Target: DUF4314 domain-containing protein, from Bacteria

Target sequence: MSNKTSKFRPGDIVRVLNGVRDPDFQANIGGWSGKVEEVDLIEDGSWLYTIVWDQDTLSVAGDDYESECERNNLDFERIYLEEKDLELIIISGSDNNDSFLA

Starting minibinder: LEGRVLTRLQAYLVARARGSTRFWFRRFVRENGEGFSERFRELAYEKLEEFMEENGVAEDEETRELLRERLEETLEKIREREAQ

This is the structural model for those sequences.
């Protein structure tokens, strides 16, 4: 039986904690938000989350971030962060809102 | 929530490869005016080989097999989203 349950699940809406930087470009992504798409368990017991940015975040990220992603052959609509960098948010009326989650 | 347990490197590479595949799909659609196809599937595998070489894991059979399995999953999700 599984002995570990991830803090966030696919479909959850999360926000990046202040001070967190993009692991590939070191861009400041604190406060960015999106929906969890995938969750992967790492052998050290931690979780890696694939997050699809919401539209407000994509607007804030702007052309510079998109260009940097394209230069590195990365999808600018997604990011991969660890559990420690994220918090669950409960909002009404945002894209794909999943309010009422822990 | 039972899932395959990955090393930290493997988890990072899976996530990066997933993003790279979707990037290449968006570019493929933009440049060719087509959705998912066997041509894209072939391109995706070619790009994954390049990705593995760039990340120093081309000789790591376990990681290579993992990345190919996850590529198949990503390709299927892309195909399904095309509403075929």
């Amino acid at each position: 039986m599984s002995n570990k349950t991830s803090k966030f699940r696919p479909g959850d809406i999360v926000r990046v904690l202040n001070g967190v930087r993009d692991p590939d470009f070191q861009a400041n992504i604190g406060g960015w938000s999106g929906k969890v798409e995938e969750v992967d368990l790492i052998e050290d017991g931690s979780w890696l989350y694939t997050i699809v940015w919401d539209q407000d975040t994509l607007s804030v990220a702007g052309d510079d971030y998109e260009s940097e992603c394209e230069r590195n052959n990365l999808d600018f609509e997604r990011i991969y962060l660890e559990e420690k960098d994220l918090e669950l948010i409960i909002i009404s009326g945002s894209d794909n809102n999943d309010s009422f989650l822990a | 929530l039972e899932g395959r347990v990955l090393t930290r490197l493997q988890a990072y590479l899976v996530a990066r490869a997933r993003g790279s595949t979707r990037f290449w799909f968006r570019r493929f659609v933009r440049e060719n005016g087509e959705g998912f196809s066997e041509r894209f599937r072939e391109l995706a595998y070619e790009k994954l080989e390049e990705f593995m070489e760039e990340n120093g894991v081309a000789e790591d059979e376990e990681t290579r097999e993992l990345l190919r399995e996850r590529l198949e999953e990503t390709l299927e999700k892309i195909r399904e989203r095309e509403a075929q």

All structures and effects described here were predicted by computation, and none was tested experimentally.

## Step 1

With Ala11 to Gln in place, predicted binding was weaker than for the baseline, the starting design. Ala11, in the binder's first helix, had rested against target Ile42, and the variant could not be placed reliably. A longer, polar side chain probably fitted poorly against that hydrophobic residue.

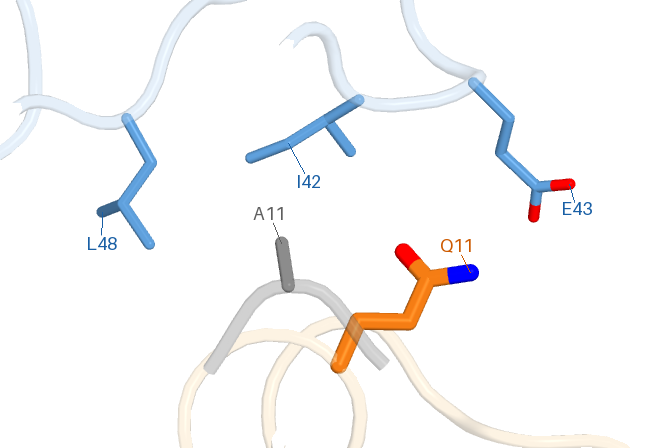
Ala11 to Gln, overlaid on the earlier pose near target Ile42, with the old side chain gray, the new one orange and target residues blue. In every panel, a dashed line is a polar contact in that particular model; the text goes by what most predictions agree on, which may be fewer bonds.

## Step 2

For the variant with Arg4 to Tyr, Arg8 to Lys and Arg81 to Lys, modelled binding was worse. Its position on the target was uncertain. Binder Arg8 had touched target Ile42, formed salt bridges with Asp44 and Glu82, and hydrogen-bonded to Ser46. Lysine may not sustain that network, though no edit was isolated.

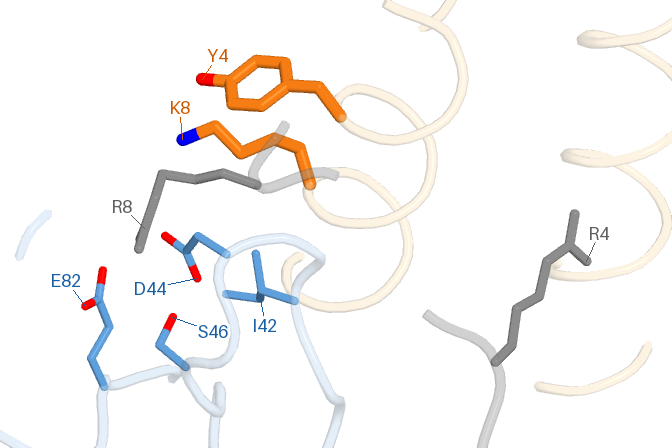
Arg8 to Lys and Arg4 to Tyr, overlaid on the earlier pose near target Asp44, Ser46 and Glu82.

## Step 3

With Val5 to Ser, Leu6 to Glu and Arg70 to Tyr, the binder was predicted to bind less tightly. No dependable pose emerged. Binder loop residues 5 and 6 had lain along target Leu41 and Glu43, while binder Arg70 had paired with target Asp40. Making the binder more negative may have hurt beside this acidic strand.

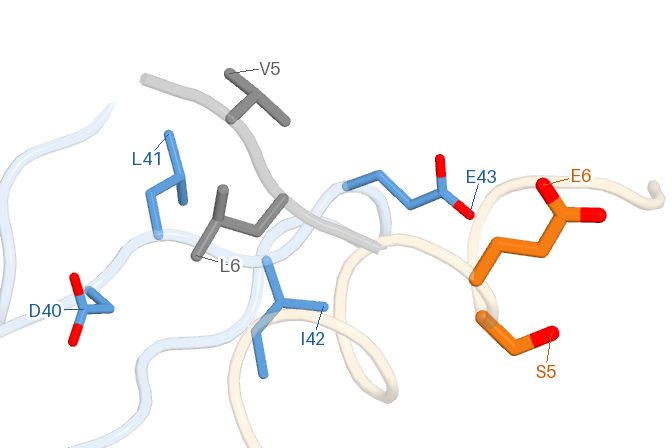
Leu6 to Glu and Val5 to Ser, overlaid on the earlier pose along target Asp40 to Glu43.

## Step 4

Leu6 to Tyr gave much tighter predicted binding and became the baseline. The binder loop kept its backbone hydrogen bonds to target Leu41 and Glu43, and the ring added contact with target Asp40, plausibly steadying the loop.

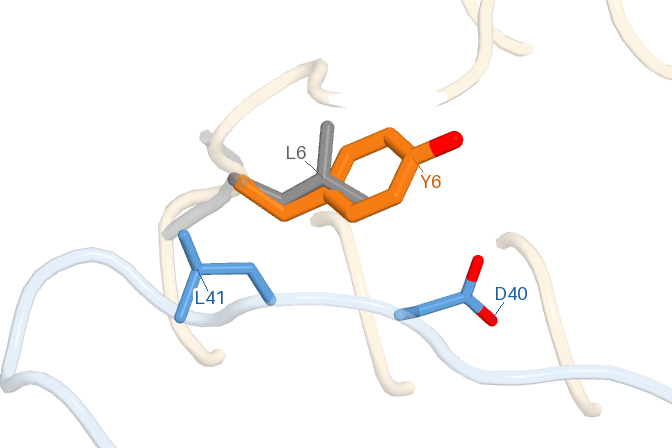
Leu6 to Tyr beside target Asp40 and Leu41.

## Step 5

After Arg4 to Lys, Tyr12 to Phe, Ala15 to Leu and Arg22 to Lys, predicted affinity fell sharply. The variant had no trustworthy placement. Binder Tyr12 and Ala15 had both touched target Tyr80, so crowding by leucine was one possible cause.

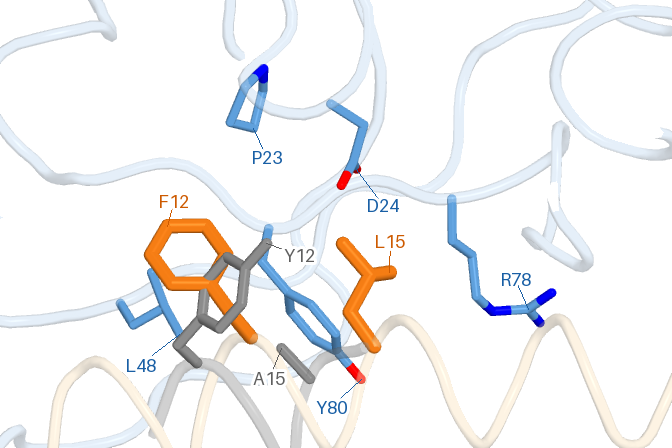
Ala15 to Leu and Tyr12 to Phe near target Leu48 and Tyr80.

## Step 6

With Gly19 to Leu, Arg22 to Tyr and Lys77 to Arg in place, predicted binding was far stronger, and all three entered the baseline. Binder Leu19 kept the backbone hydrogen bond to target Asp75 and added contact with Arg78, Ile79 and Tyr80, apparently filling space that glycine left empty. Binder Tyr22 touched target Asp75 and Arg78 without the former positive charge beside Arg78. Binder Arg77 preserved the salt bridge to target Glu38. The credit could not be divided.

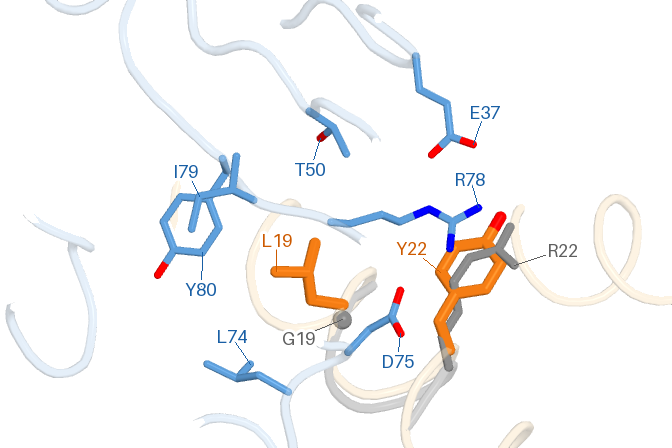
Gly19 to Leu and Arg22 to Tyr near target Asp75, Arg78, Ile79 and Tyr80.

## Step 7

The variant with Ala15 to Glu, Phe23 to Leu and Arg81 to Lys was computed to bind far worse. Binder Glu15 hydrogen-bonded to target Thr50 but brought negative charge near Asp40, and binder Leu23 no longer reached target Asp75. Both repulsion and lost contact may have contributed.

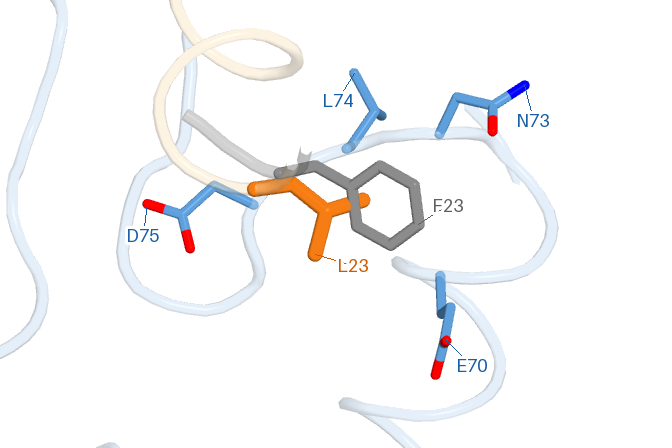
Phe23 to Leu near target Glu70, Asn73, Leu74 and Asp75.

## Step 8

With Tyr12 to Ala, Leu19 to Phe and Arg81 to Tyr, the binder appeared in the model to bind much less tightly. Binder Tyr12 had covered target Leu48, Tyr80 and Glu82, whereas alanine only grazed Leu48. Binder Phe19 gained contact with target Thr50, but binder Arg18 lost its salt bridge to target Asp40.

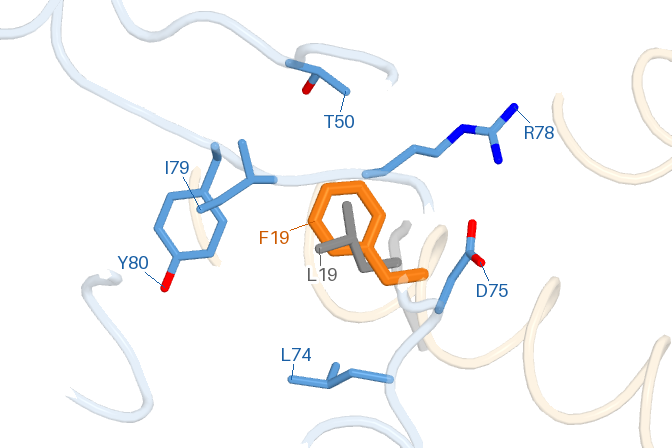
Leu19 to Phe near target Thr50, Arg78, Ile79 and Tyr80.

## Step 9

Arg77 to Tyr was predicted to bind much like the baseline and was not kept. This position in the binder's third helix traded a salt bridge with target Glu38 for a hydrogen bond and contact with Glu37, apparently an even exchange.

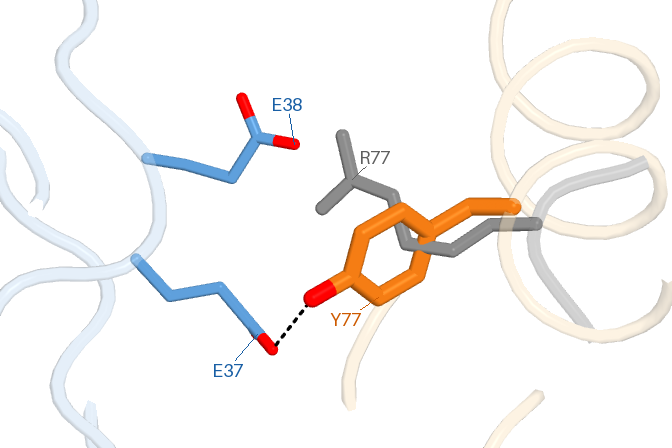
Arg77 to Tyr beside target Glu37 and Glu38.

## Step 10

After Tyr6 to Met, Ala15 to Arg, Leu19 to Met and Tyr22 to Lys, modelled affinity dropped steeply. Binder Arg15 and Lys22 made new salt bridges, but Met19 moved from target Arg78, Ile79 and Tyr80 toward Asn73 and Leu74. Binder Tyr12 lost target Leu48 and Glu82, suggesting that the helix had shifted unfavorably.

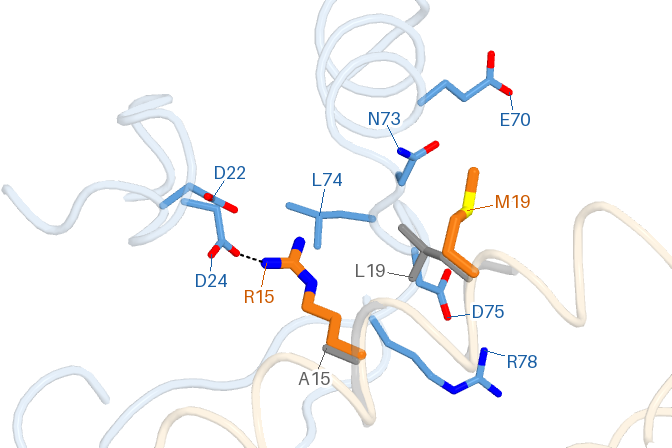
Leu19 to Met and Ala15 to Arg near target Asp24, Asn73 and Leu74, with the old binder overlaid on the new pose.

## Step 11

With Tyr12 to Ser, Leu19 to Tyr and Phe23 to Asn in place, predicted binding was far weaker. The variant could not be docked with confidence. Two broad binder rings had become small polar groups, including Phe23, which had covered target Glu70, Asn73, Leu74 and Asp75.

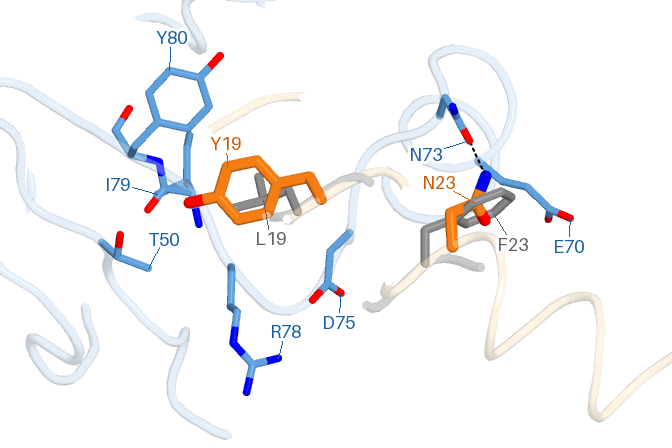
Leu19 to Tyr and Phe23 to Asn near target Glu70, Asn73, Arg78 and Tyr80.

## Step 12

For Leu19 to Tyr alone, computed binding was far worse. The ring hydrogen-bonded to target Thr50, but the backbone bond to Asp75 disappeared, as did binder Tyr12's contacts with target Leu48 and Glu82. Tyrosine was probably too bulky to let the helix settle.

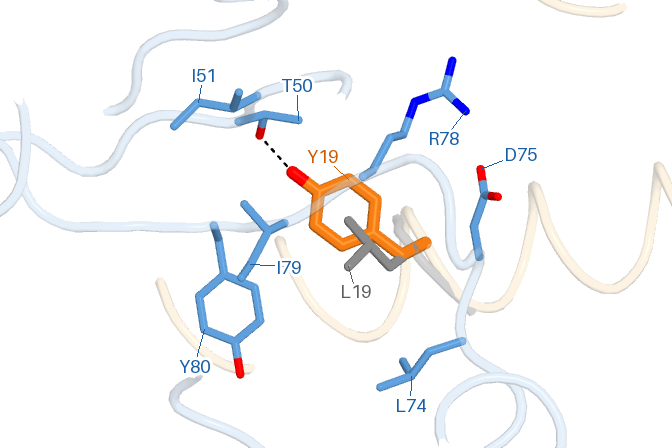
Leu19 to Tyr near target Thr50, Asp75 and Tyr80.

## Step 13

With Leu1 to Ser, Tyr6 to Glu, Arg16 to His and Leu19 to Val, the binder was predicted to bind about as tightly, so the baseline stayed. Binder Val19 kept the backbone bond to target Asp75, and His16 hydrogen-bonded to target Asp24 and Tyr80. Binder Glu6 sat near the like-charged target Asp40 and lost its bond to Leu41. The contacts did not explain why this was tolerated.

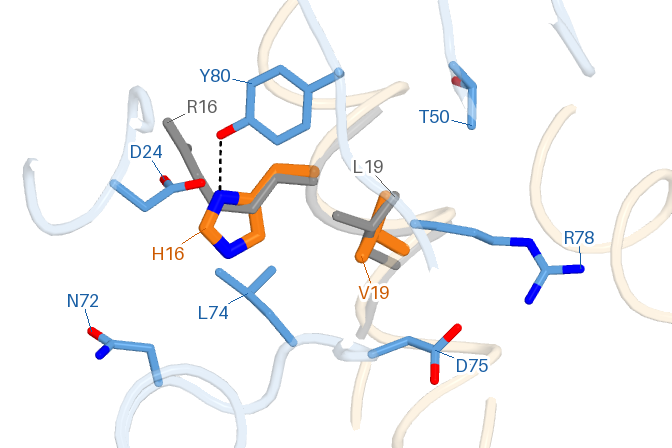
Leu19 to Val and Arg16 to His near target Asp24, Leu74, Asp75 and Tyr80.

## Step 14

Tyr6 to Phe, Leu9 to Arg, Phe25 to Tyr and Arg79 to Lys gave predicted binding like the baseline's and were set aside. Binder Phe6 reproduced tyrosine's contacts, suggesting that the hydroxyl was dispensable. The other positions had no lasting target contact.

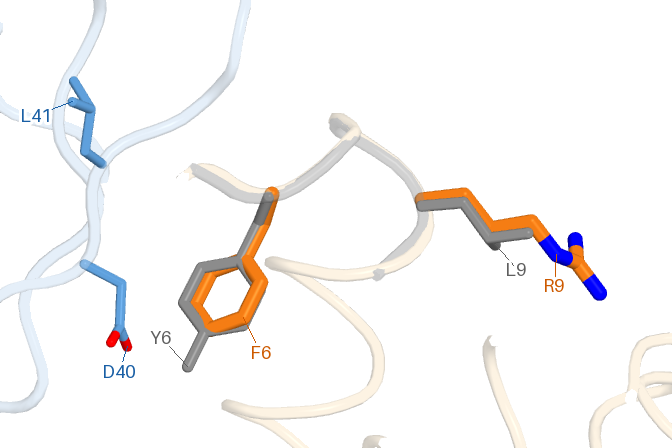
Tyr6 to Phe and Leu9 to Arg, with target Asp40 and Leu41.

## Step 15

After Val5 to Phe, Arg18 to His, Tyr22 to Trp and Arg81 to His, predicted affinity held steady, and the baseline remained. Binder Trp22 kept tyrosine's partners. Binder His18 gave up target Glu38, Asp40 and Thr50 for a hydrogen bond to Glu37, while binder Arg70 paired with target Asp40, perhaps compensating.

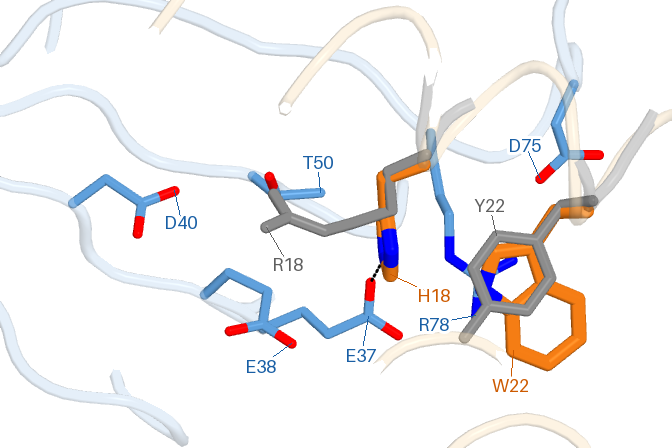
Arg18 to His and Tyr22 to Trp near target Glu37, Asp40, Asp75 and Arg78.

## Step 16

With Leu1 to Tyr, Tyr12 to Phe and Arg26 to His in place, predicted binding was about the same, and none was adopted. Binder Tyr1 gained hydrogen bonds to the target backbone at Val39 and Leu41, possibly offsetting Arg26's lost salt bridges to target Asp75 and Glu77. Binder Phe12 still covered target Leu48, Tyr80 and Glu82.

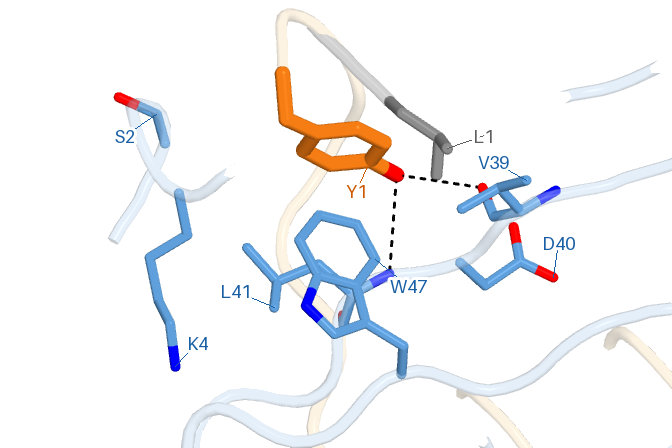
Leu1 to Tyr near target Val39, Leu41 and Trp47, with the old binder overlaid on the new pose.

## Step 17

For the variant with Leu1 to Trp, Val5 to Arg, Arg16 to Asn and Leu19 to Lys, modelled binding was much worse. Binder Asn16 hardly reached the target. Binder Lys19 took over the salt bridge to target Asp24 but left Arg78 and Ile79, probably a poor trade for leucine's fit.

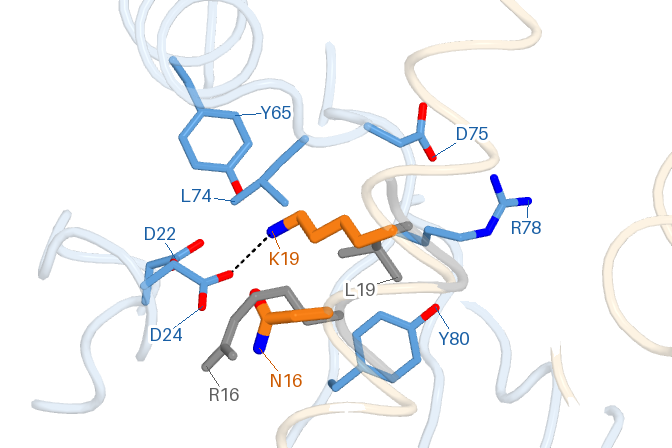
Leu19 to Lys and Arg16 to Asn near target Asp24, Arg78 and Tyr80.

## Step 18

With Ala17 to Leu, Phe25 to Tyr, Thr63 to Val and Glu73 to Tyr, the binder was predicted to bind more tightly, and all four joined the baseline. Only Tyr73, in the third helix, made steady target contact, lying against and hydrogen-bonding to target Glu38. Replacing an acid near this acidic strand plausibly helped, though the others could have acted indirectly.

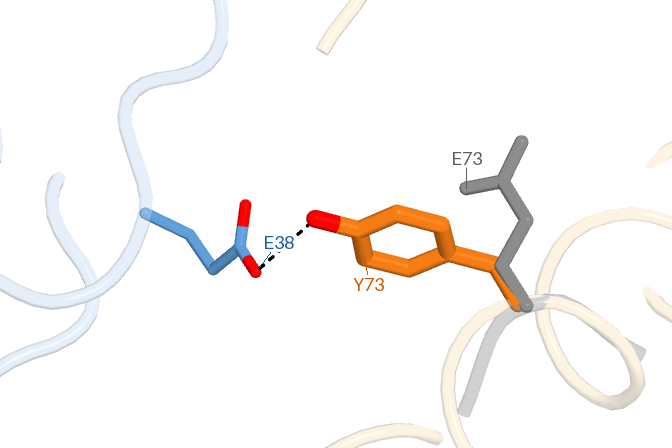
Glu73 to Tyr beside target Glu38.

## Step 19

Thr7 to Ile, Tyr12 to Phe, Tyr22 to Arg and Arg81 to Glu gave much looser predicted binding. Binder Arg22 restored positive charge beside target Arg78, and Glu81 turned a salt bridge with target Glu37 into likely repulsion. Binder Val5 and Tyr6 also lost contacts.

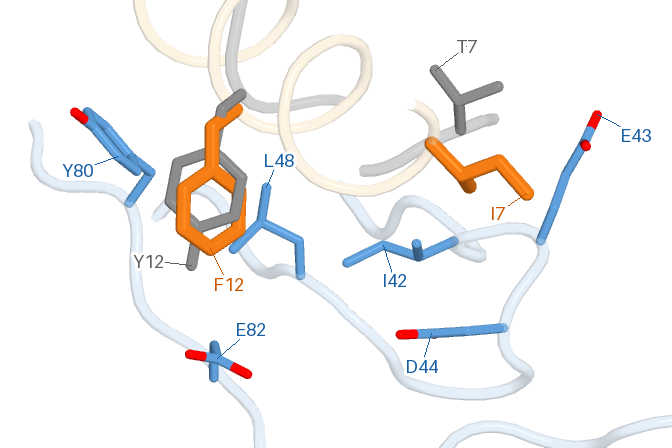
Tyr12 to Phe and Thr7 to Ile near target Glu43, Leu48, Tyr80 and Glu82.

## What the predictions favor

The best design came from step 18 and was predicted to bind far better than the start, with a confidently modelled interface. It carried Tyr6, Leu17, Leu19, Tyr22, Tyr25, Val63, Tyr73 and Arg77.

Final sequence: LEGRVYTRLQAYLVARLRLSTYFWYRRFVRENGEGFSERFRELAYEKLEEFMEENGVAEDEEVRELLRERLEYTLERIREREAQ

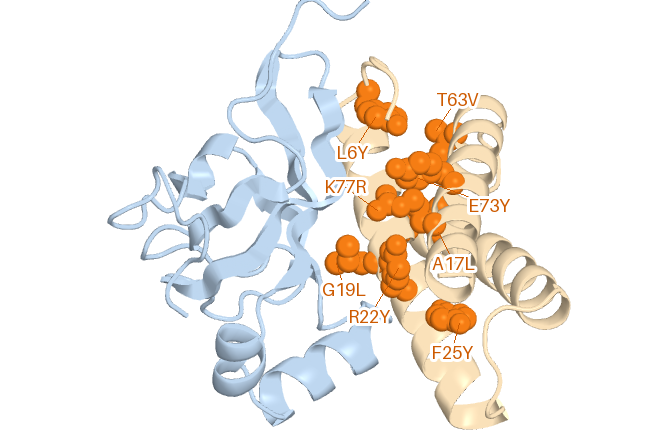
The final complex, with the target pale blue, the binder pale orange and side chains that differ from the start as orange spheres.

The predictions favored a binder loop hydrogen-bonded to the backbone of target Leu41 and Glu43, with an aromatic residue at position 6, although glutamate there was tolerated in one combination. Along the first helix, they favored alanine at binder positions 11 and 15, rings at 12, 22 and 23, and a compact branched side chain at 19, with leucine reaching target Arg78, Ile79 and Tyr80.

Around this core, binder arginines 8, 16, 18, 26, 30, 77 and 81 paired with target acids, though several were replaceable, and Tyr73 met target Glu38. The predictions argued against glutamine at binder position 11 and tyrosine at 19. From combined edits only, they also disfavored phenylalanine, methionine or lysine at 19, shrinking 12 or 23, enlarging 15, positive charge at 22 and an acid at 81.